# Tuning an antibody against a histidine kinase

The target is a histidine kinase from Alphaproteobacteria, or possibly one domain of it. The binder is an antibody Fv, with a heavy and a light chain.

Target sequence: MKLLTVKELQARIAEVEGAKASAALKAQHAEDEEKRALLERLTKPSGLSDDEVMEKASIIINRAVENGQMSVQVFRFPHSLCSDNGRAINQAEAGWEATLTGIPREIYDFWKRQLQPRGYHIRYETINYPGGMPGDVGIILSWG

Starting binder: VH: EVQLVESGGGLVQPGGSLRLSCAASGFIFFLSETHWVRQAPGKGLEWVASIWHLQDAKYYADSVKGRFTISADTSKNTAYLQMNSLRAEDTAVYYCARLDLFTLIMYWGQGTLVTVSS VL: DIQMTQSPSSLSASVGDRVTITCRASQSIGNNVAWYQQKPGKAPKLLIYSASRLQSGVPSRFSGSRSGTDFTLTISSLQPEDFATYYCQQYGSSPLTFGQGTKVEIK

Structure prediction before any mutation:
């Protein structure tokens, strides 16, 4: 078995680093495509009736209640679906509701029609800070 | 296109361990949930474990509690089933199933065989 | 746990027959029922979800219905490729539970 020279070891290290860089680039491209697909799906109408949405909501709520919870996160979406990129939500400003678009807006409107009269509360809040900047928004439903 | 691919099955002695993987594509990770369902030879379908990805909520059948652990890696859109202290009655084809919470359609992988025998 | 009682456990039928399979849930689960077809050595294939909604790509001879806690899968005119085992499954409550299956065999 032959011991590699320093030059041969340096070449192998460069190959390893090149493979790592290539894998990181592929991961970034996959992440970008997932974000684009999510945005496309979330900007379009869901096509669901109130009964269909109630069926989904009931499953989530009942599971949380079975675990003794008084609230549950029911949705997560990118801040770009807000007309102000999530600023009002992140700063807890009055009027944040008017900034909602797409599916996040449909969820709010459904809550107002069907869940608010039944005593459920809803909040929208920033749930992560990638790179120190406000990221995704979570939708939390509560009954406690 | 939606795809689910299970891997990690094989032959193992009683008391051994295996880790199953379920790689997914065509799903938005936290708008879905993952279920492991098994089928012993010649038998019906039996639910094993579930993870609701948004809440990171995990549930197990009584027959596997304390022995199996479900988990997920969001960066890889992959769910896992760590199976410890395996018994002969755990012998089955293990299916990964992913529920899309947007459509309520459940998609299934092709399954991976786990055989527990001496 | 919600028990799904599926019947019959097996049946024999000819091509062109109308086939009906039923499931009864032990508790109210709304429309949270799916129907699957499974052939030997294959994964279950979704046919019907939300009790009556036909999955994309599934032939229109398959249909589902609900009456209270009773759920029905119907094949209006059985085809050679429909000889398989069928399962109902509820997802309205944890844990997920399945009927025991119905094997549809050629007469």
């Amino acid at each position: 078995m032959k011991l590699l020279t320093v030059k041969e070891l340096q070449a192998r290290i460069a190959e390893v680093e090149g493979a790592k860089a290539s894998a990181a680039l592929k991961a970034q491209h996959a992440e970008d495509e997932e974000k684009r697909a999510l945005l496309e799906r979330l900007t379009k109408p869901s096509g669901l009736s109130d009964d269909e949405v109630m069926e989904k909501a009931s499953i989530i709520i009942n599971r949380a209640v079975e675990n003794g919870q008084m609230s549950v996160q029911v949705f997560r979406f990118p801040h770009s679906l807000c007309s102000d990129n999530g600023r009002a939500i992140n700063q807890a400003e009055a009027g944040w509701e008017a900034t909602l678009t797409g599916i996040p807006r449909e969820i709010y409107d459904f809550w107002k029609r069907q869940l608010q009269p039944r005593g459920y509360h809803i909040r929208y809040e920033t749930i992560n800070y990638p790179g120190g900047m406000p990221g995704d928004v979570g939708i939390i439903l509560s009954w406690g | 296109e939606v795809q689910l691919v299970e891997s990690g099955g094989g032959l193992v002695q009683p008391g051994g361990s295996l880790r199953l993987s379920c790689a997914a594509s065509g799903f938005i990770f936290f708008l879905s949930e993952t279920h492991w369902v098994r089928q012993a030879p010649g038998k019906g379908l039996e639910w094993v474990a579930s993870i609701w990805h948004l809440q990171d909520a995990k549930y197990y059948a009584d027959s596997v509690k304390g022995r199996f652990t479900i988990s997920a890696d969001t960066s890889k859109n992959t769910a896992y089933l760590q199976m410890n202290s395996l018994r002969a009655e755990d012998t089955a084809v293990y299916y990964c199933a992913r529920l899309d919470l947007f459509t309520l359609i459940m998609y299934w992988g092709q399954g991976t065989l786990v055989t527990v025998s001496s | 746990d919600i028990q799904m009682t599926q019947s019959p456990s097996s049946l024999s039928a000819s091509v062109g027959d109308r086939v009906t399979i039923t499931c009864r849930a032990s508790q109210s689960i709304g429309n949270n029922v799916a129907w699957y077809q499974q052939k030997p050595g294959k994964a279950p294939k979704l046919l019907i979800y939300s009790a009556s909604r036909l999955q994309s790509g599934v032939p229109s001879r398959f249909s589902g219905s609900r009456s209270g806690t009773d759920f029905t899968l119907t094949i209006s005119s059985l085809q050679p490729e429909d000889f398989a085992t069928y399962y109902c499954q509820q997802y309205g409550s944890s844990p997920l539970t399945f009927g025991q299956g119905t094997k549809v065999e050629i007469k």

Numbering runs sequentially along each chain. The target's site includes a helical stretch carrying L38, R41 and L42, another carrying E52, E55, K56, I59 and R63, and a strand from V72 to R76.

All structures and binding outcomes here are computed, not measured. Each variant is compared with the reference, the best design so far, beginning with the starting binder.

## 1. Heavy 31 and 33

Do heavy L to F at position 31 and E to Q at position 33 push affinity up or down? Far down, by prediction, so neither stays.

In the reference, heavy L31 rests against target F75, and heavy E33 forms a salt bridge with target R63. The variant cannot be placed reliably. Added bulk or lost charge could be responsible.

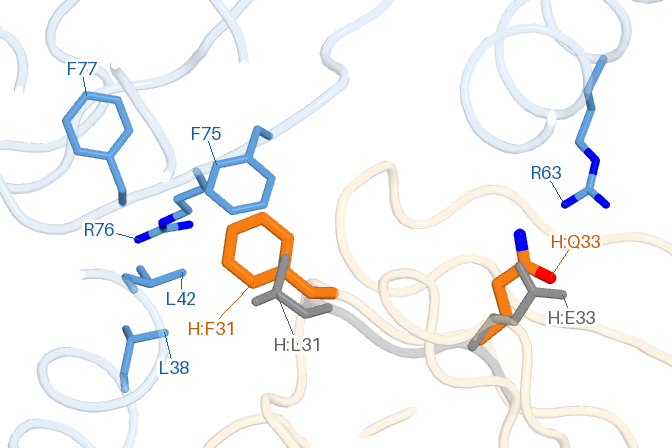
Heavy L to F at 31 and E to Q at 33, laid onto the earlier pose near target R63 and F75, with old side chains gray, new ones orange and target residues blue. Here and below, any dashes link polar atoms that lie close in one sampled model; only those that persist from model to model count as bonds in the text.

## 2. Heavy 104 and light 53

What would you expect from heavy L to R at position 104 with light R to K at position 53? Expect much weaker binding; the reference stands.

Heavy L104 lies against target K56, where arginine would bring like charges together. Light R53 pairs with target E52, which the shorter lysine might reach less well. Both are guesses, since the variant's pose is uncertain.

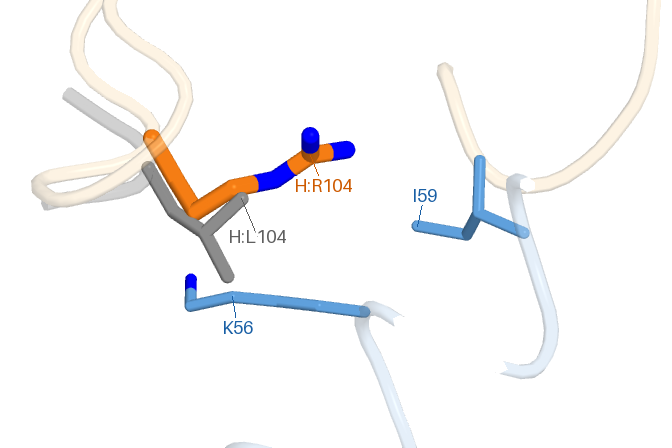
Heavy L to R at 104, with target K56 and I59.

## 3. Heavy 33 and 102

Any binding benefit from heavy E to R at position 33 and F to M at position 102? None. The pair is a large predicted liability and is dropped.

No dependable pose emerges. Arginine could turn the attraction to target R63 into repulsion, while methionine removes the ring that touches target S46 and I103.

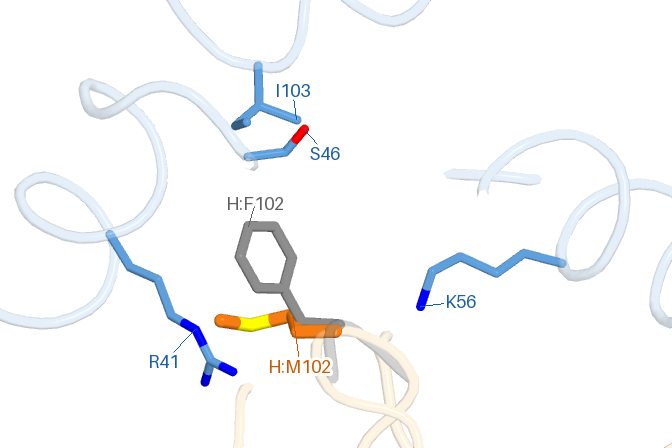
Heavy F to M at 102, laid onto the earlier pose, with target R41, S46, K56 and I103.

## 4. Heavy 30 and light 53

Is heavy F to N at position 30, with light R to G at position 53, a favourable change? No, it is modelled as strongly unfavourable, and the reference holds.

Heavy F30 lies against target R76, and aromatic rings generally suit arginine's flat end. This variant gives up both that ring and the charge that pairs with target E52, and its placement is unresolved.

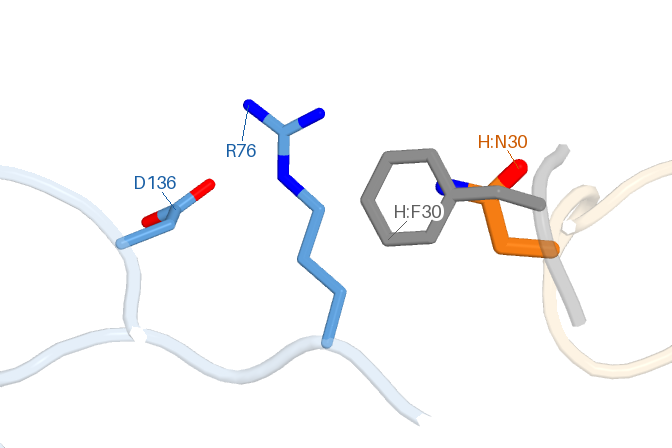
Heavy F to N at 30, with target R76 and D136.

## 5. Heavy 30 and light 53

Which binds more tightly, the reference or a variant with heavy F to G at position 30 and light R to S at position 53? The reference, the prediction says, so it stays.

The setback is smaller than the previous one, though the pose is again unreliable. The same ring and charge disappear, suggesting that at least one matters.

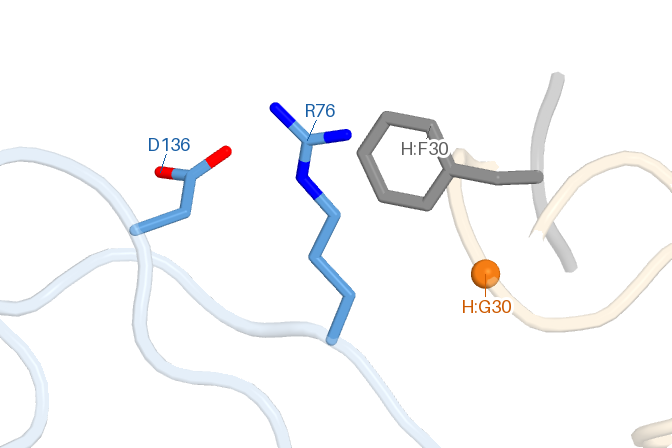
Heavy F to G at 30, with target R76 and D136.

## 6. Heavy 101 and light 31

Which way do heavy L to Q at position 101 and light N to V at position 31 move affinity? Neither direction, it seems from the model, so they are left behind.

Heavy 101 hydrogen-bonds to target K56 through its backbone, which glutamine does too. Light V31 sits more fully against target E55 than asparagine does, but heavy F102 loses its backbone bond to K56. These effects may cancel.

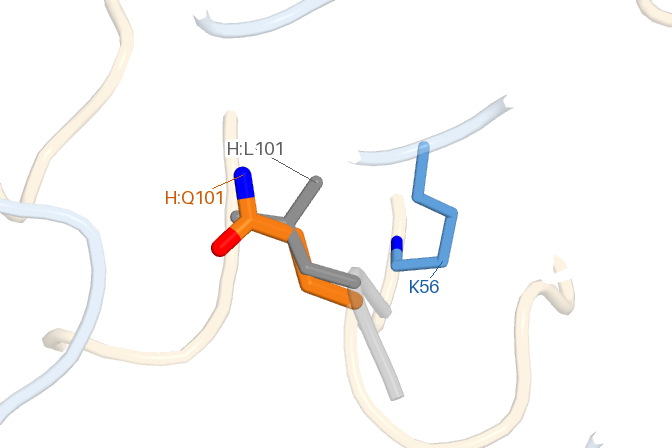
Heavy L to Q at 101, with target K56.

## 7. Heavy 31 and light 92

What should happen with heavy L to N at position 31 and light G to L at position 92? Expect stronger binding, probably. This becomes the reference.

Heavy N31 keeps the contact with target F75, while light 92 goes from grazing target I59 to grazing N62 and R63. Elsewhere, heavy G26 gains a backbone hydrogen bond to target E34, and heavy W52 reaches target I60. The gain may come from a subtle resettling, and neither mutation can claim it alone.

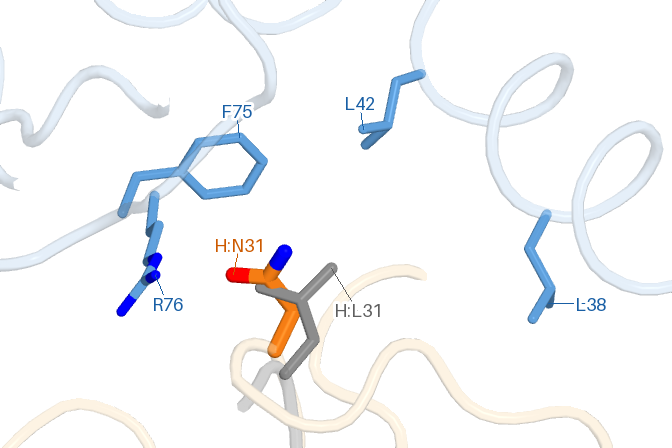
Heavy L to N at 31, with target L38, L42, F75 and R76.

## 8. Heavy 54

Does binding benefit from heavy L to H at position 54? No, the predicted cost is large, and leucine stays.

Heavy L54 nestles along target Q73, V74, F75 and R76, whereas histidine only brushes Q73. The binder shifts and makes new contacts, but heavy I28 leaves target L38, and heavy W52 leaves I59 and I60. A flat, polar ring appears to fit this strand poorly.

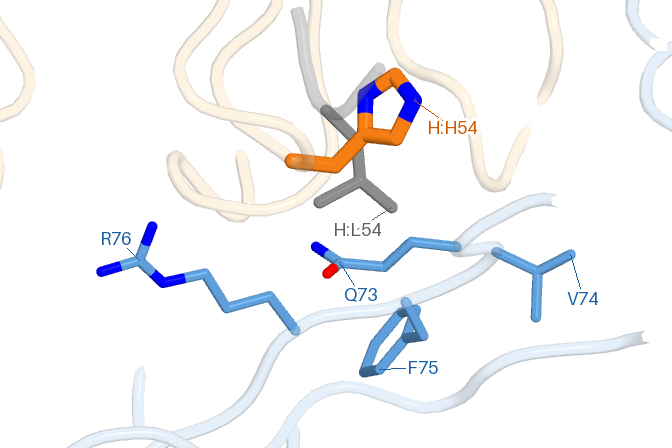
Heavy L to H at 54, with target Q73 through R76.

## 9. Heavy 54 and 59

Could heavy L to P at position 54 and Y to E at position 59 be favourable? They are computed to be very unfavourable, and both are discarded.

Proline keeps only a faint touch on target Q73. Heavy Y59 leans on target R63 and hydrogen-bonds to N67, but glutamate merely skims N67. The pose moves, and heavy Q55 loses its hydrogen bond to the Q73 backbone. Either mutation could be to blame.

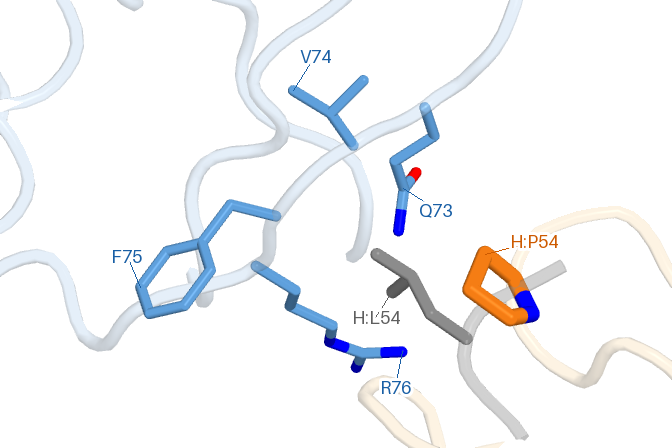
Heavy L to P at 54, with target Q73 through R76.

## 10. Heavy 33 and light 50

Compare the reference with heavy E to D at position 33 plus light S to T at position 50: which holds tighter? Neither; they look equivalent in the model, so the reference remains.

Heavy E33 has no stable contact in this reference, and aspartate restores the bridge to target R63. However, light T50 loses serine's hydrogen bond to target E55, and heavy Y59 comes off R63. Even with fresh contacts to target E55 and E66, this looks like an even trade.

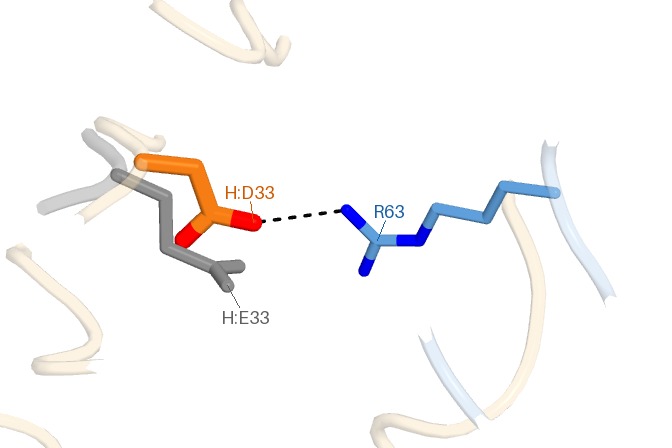
Heavy E to D at 33, with target R63.

## 11. Heavy 52

Does heavy W to Y at position 52 raise or lower affinity? It raises predicted affinity, giving a new reference.

Tryptophan contacts target I59, I60 and R63, while tyrosine keeps only R63. The contacts don't explain the gain, though a smaller aromatic ring may sit more comfortably against the arginine.

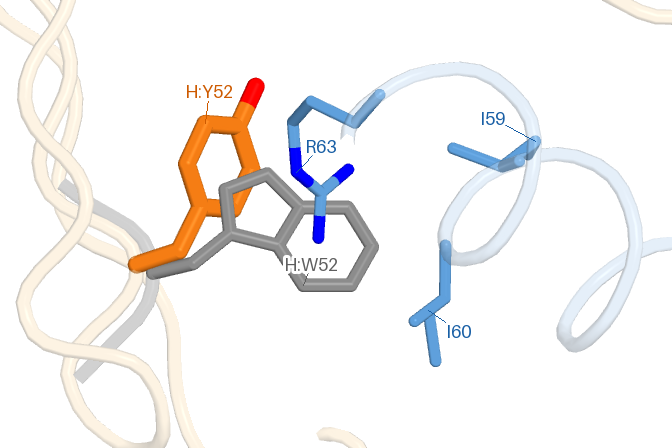
Heavy W to Y at 52, with target I59, I60 and R63.

## 12. Heavy 57 and 58

What would you expect of heavy A to L at position 57 and K to T at position 58? Tighter binding is expected, and both are carried forward.

Neither original residue holds a steady contact. Heavy L57 now reaches target R63, whose long side chain offers nonpolar surface, while heavy T58 stays clear. Leucine is the likelier contributor, but it is not tested alone.

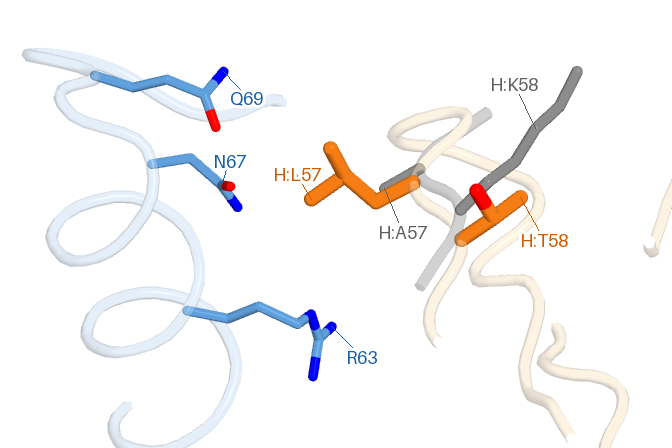
Heavy A to L at 57 and K to T at 58, with target R63, N67 and Q69.

## 13. Heavy 54 and light 91

Any gain from heavy L to D at position 54 and light Y to E at position 91? None. Predicted binding falls steeply, so the reference is kept.

Heavy L54 covers the target strand, and light Y91 rests on target I59. Burying acids at these spots would probably be costly, although the variant yields no trustworthy pose to check.

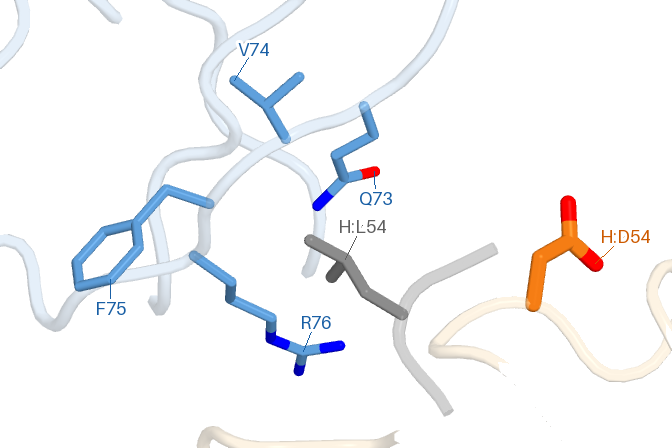
Heavy L to D at 54, laid onto the earlier pose, with target Q73 through R76.

## 14. Heavy 102 and light 49

Is heavy F to L at position 102, with light Y to R at position 49, favourable? Yes, by prediction, and the variant takes over as the reference.

Heavy 102 stays against target R41 and L42 but trades S46 and I103 for F75. In the framework, light 49 turns a hydrogen bond with target E52 into a salt bridge. Light Y91 also gains a hydrogen bond to target E55. Better nonpolar fit, charge pairing or both could explain the gain.

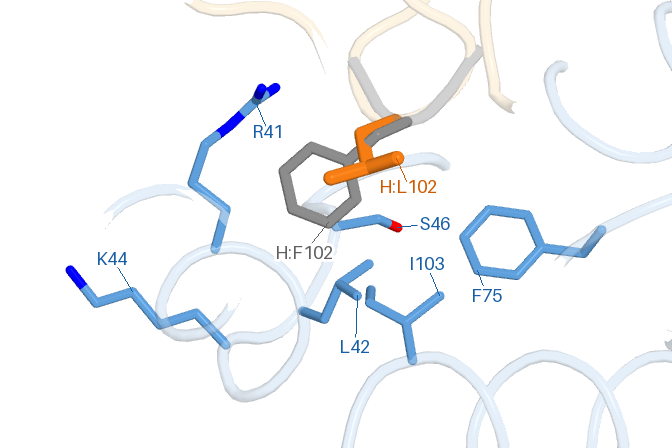
Heavy F to L at 102, with target R41, L42, S46, F75 and I103.

## 15. Heavy 54

Which binds more tightly, the updated reference or its variant with heavy L to H at position 54? The reference is predicted to, so it stands.

The penalty is milder than in variant 8. Histidine touches target I60 and V74 but gives up Q73, F75 and R76. Heavy Q55 swaps its bond to the Q73 backbone for one to target R63, and heavy L102 leaves F75. The new contacts apparently cannot replace the grip on the strand.

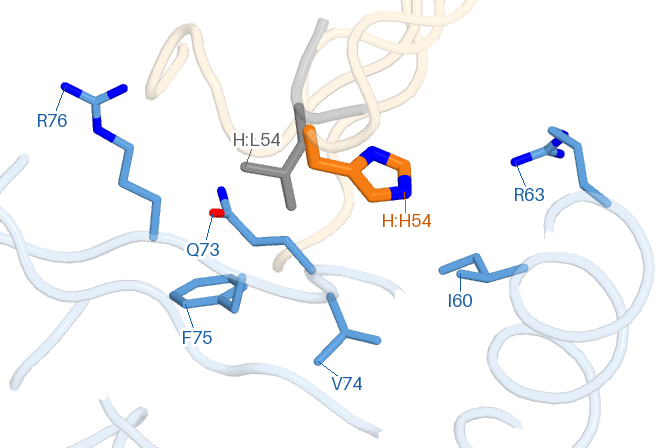
Heavy L to H at 54, with target I60, R63 and Q73 through R76.

## 16. Heavy 52 and light 50

Do heavy Y to W at position 52 and light S to R at position 50 send affinity up or down? Sharply down in the model, and neither is kept.

Light R50 replaces serine's hydrogen bond to target E55 with salt bridges to D51 and E55. Heavy W52 adds target I60 to its R63 contact, but heavy L57 loses R63. Tryptophan may crowd that neighbour, and it already fared worse than tyrosine in variant 11. Arginine's own effect is unclear.

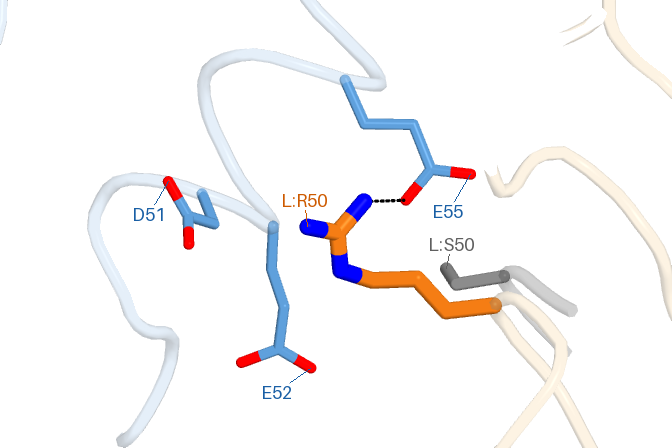
Light S to R at 50, with target D51, E52 and E55.

## 17. Heavy 52 and 104

What would you expect from heavy Y to V at position 52 and L to P at position 104? Expect weaker binding, likely; the reference is unchanged.

Valine hardly reaches target R63, and proline keeps target L48 but loses leucine's contacts with E52 and K56. Heavy L57 also leaves R63, and heavy Y59 loses its bond to N67. Heavy E33 regains its R63 bridge, but the shorter side chains seem to surrender too much packing.

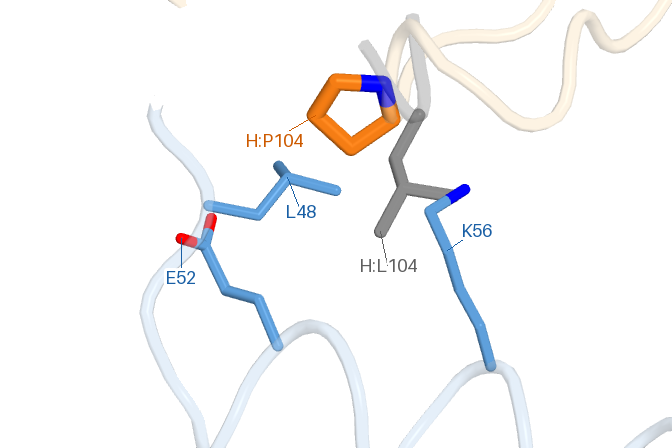
Heavy L to P at 104, with target L48, E52 and K56.

## What this target wants

The best design is variant 14, with a confidently modelled interface and far better predicted binding than the start. It carries heavy L to N at 31, W to Y at 52, A to L at 57, K to T at 58 and F to L at 102, plus light Y to R at 49 and G to L at 92.

Final binder: VH: EVQLVESGGGLVQPGGSLRLSCAASGFIFFNSETHWVRQAPGKGLEWVASIYHLQDLTYYADSVKGRFTISADTSKNTAYLQMNSLRAEDTAVYYCARLDLLTLIMYWGQGTLVTVSS VL: DIQMTQSPSSLSASVGDRVTITCRASQSIGNNVAWYQQKPGKAPKLLIRSASRLQSGVPSRFSGSRSGTDFTLTISSLQPEDFATYYCQQYLSSPLTFGQGTKVEIK

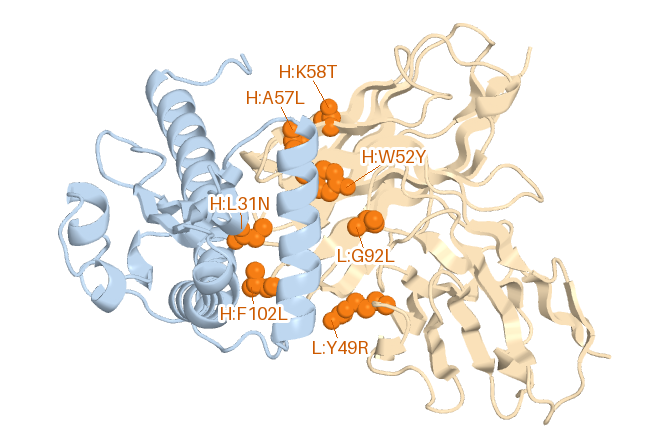
The final complex, with the target pale blue, the binder pale orange and side chains that differ from the start as orange spheres.

The predictions most clearly favour leucine at heavy 54, along the target's Q73 to R76 strand, and tyrosine over tryptophan at heavy 52, against target R63. Heavy L57 and Y59 help cover that arginine.

Other preferences rest on paired mutations or modelled contacts, so they are less certain. Heavy F30 and N31, an aromatic and a compact polar residue, meet target R76 and F75. Nonpolar heavy I28 and L102 cover the area around target L42, and heavy L104 lies against L48 and K56. Acidic heavy E33 and D100 pair with target K56 and R41, while basic light R49 and R53 pair with target E52. Light S50 and Y91 offer hydroxyls to target E55.

The predictions argue against replacing heavy L54, putting positive charge at heavy 33 or 104, or stripping heavy F30 and light R53 together. They also warn against chasing salt bridges at the expense of packing.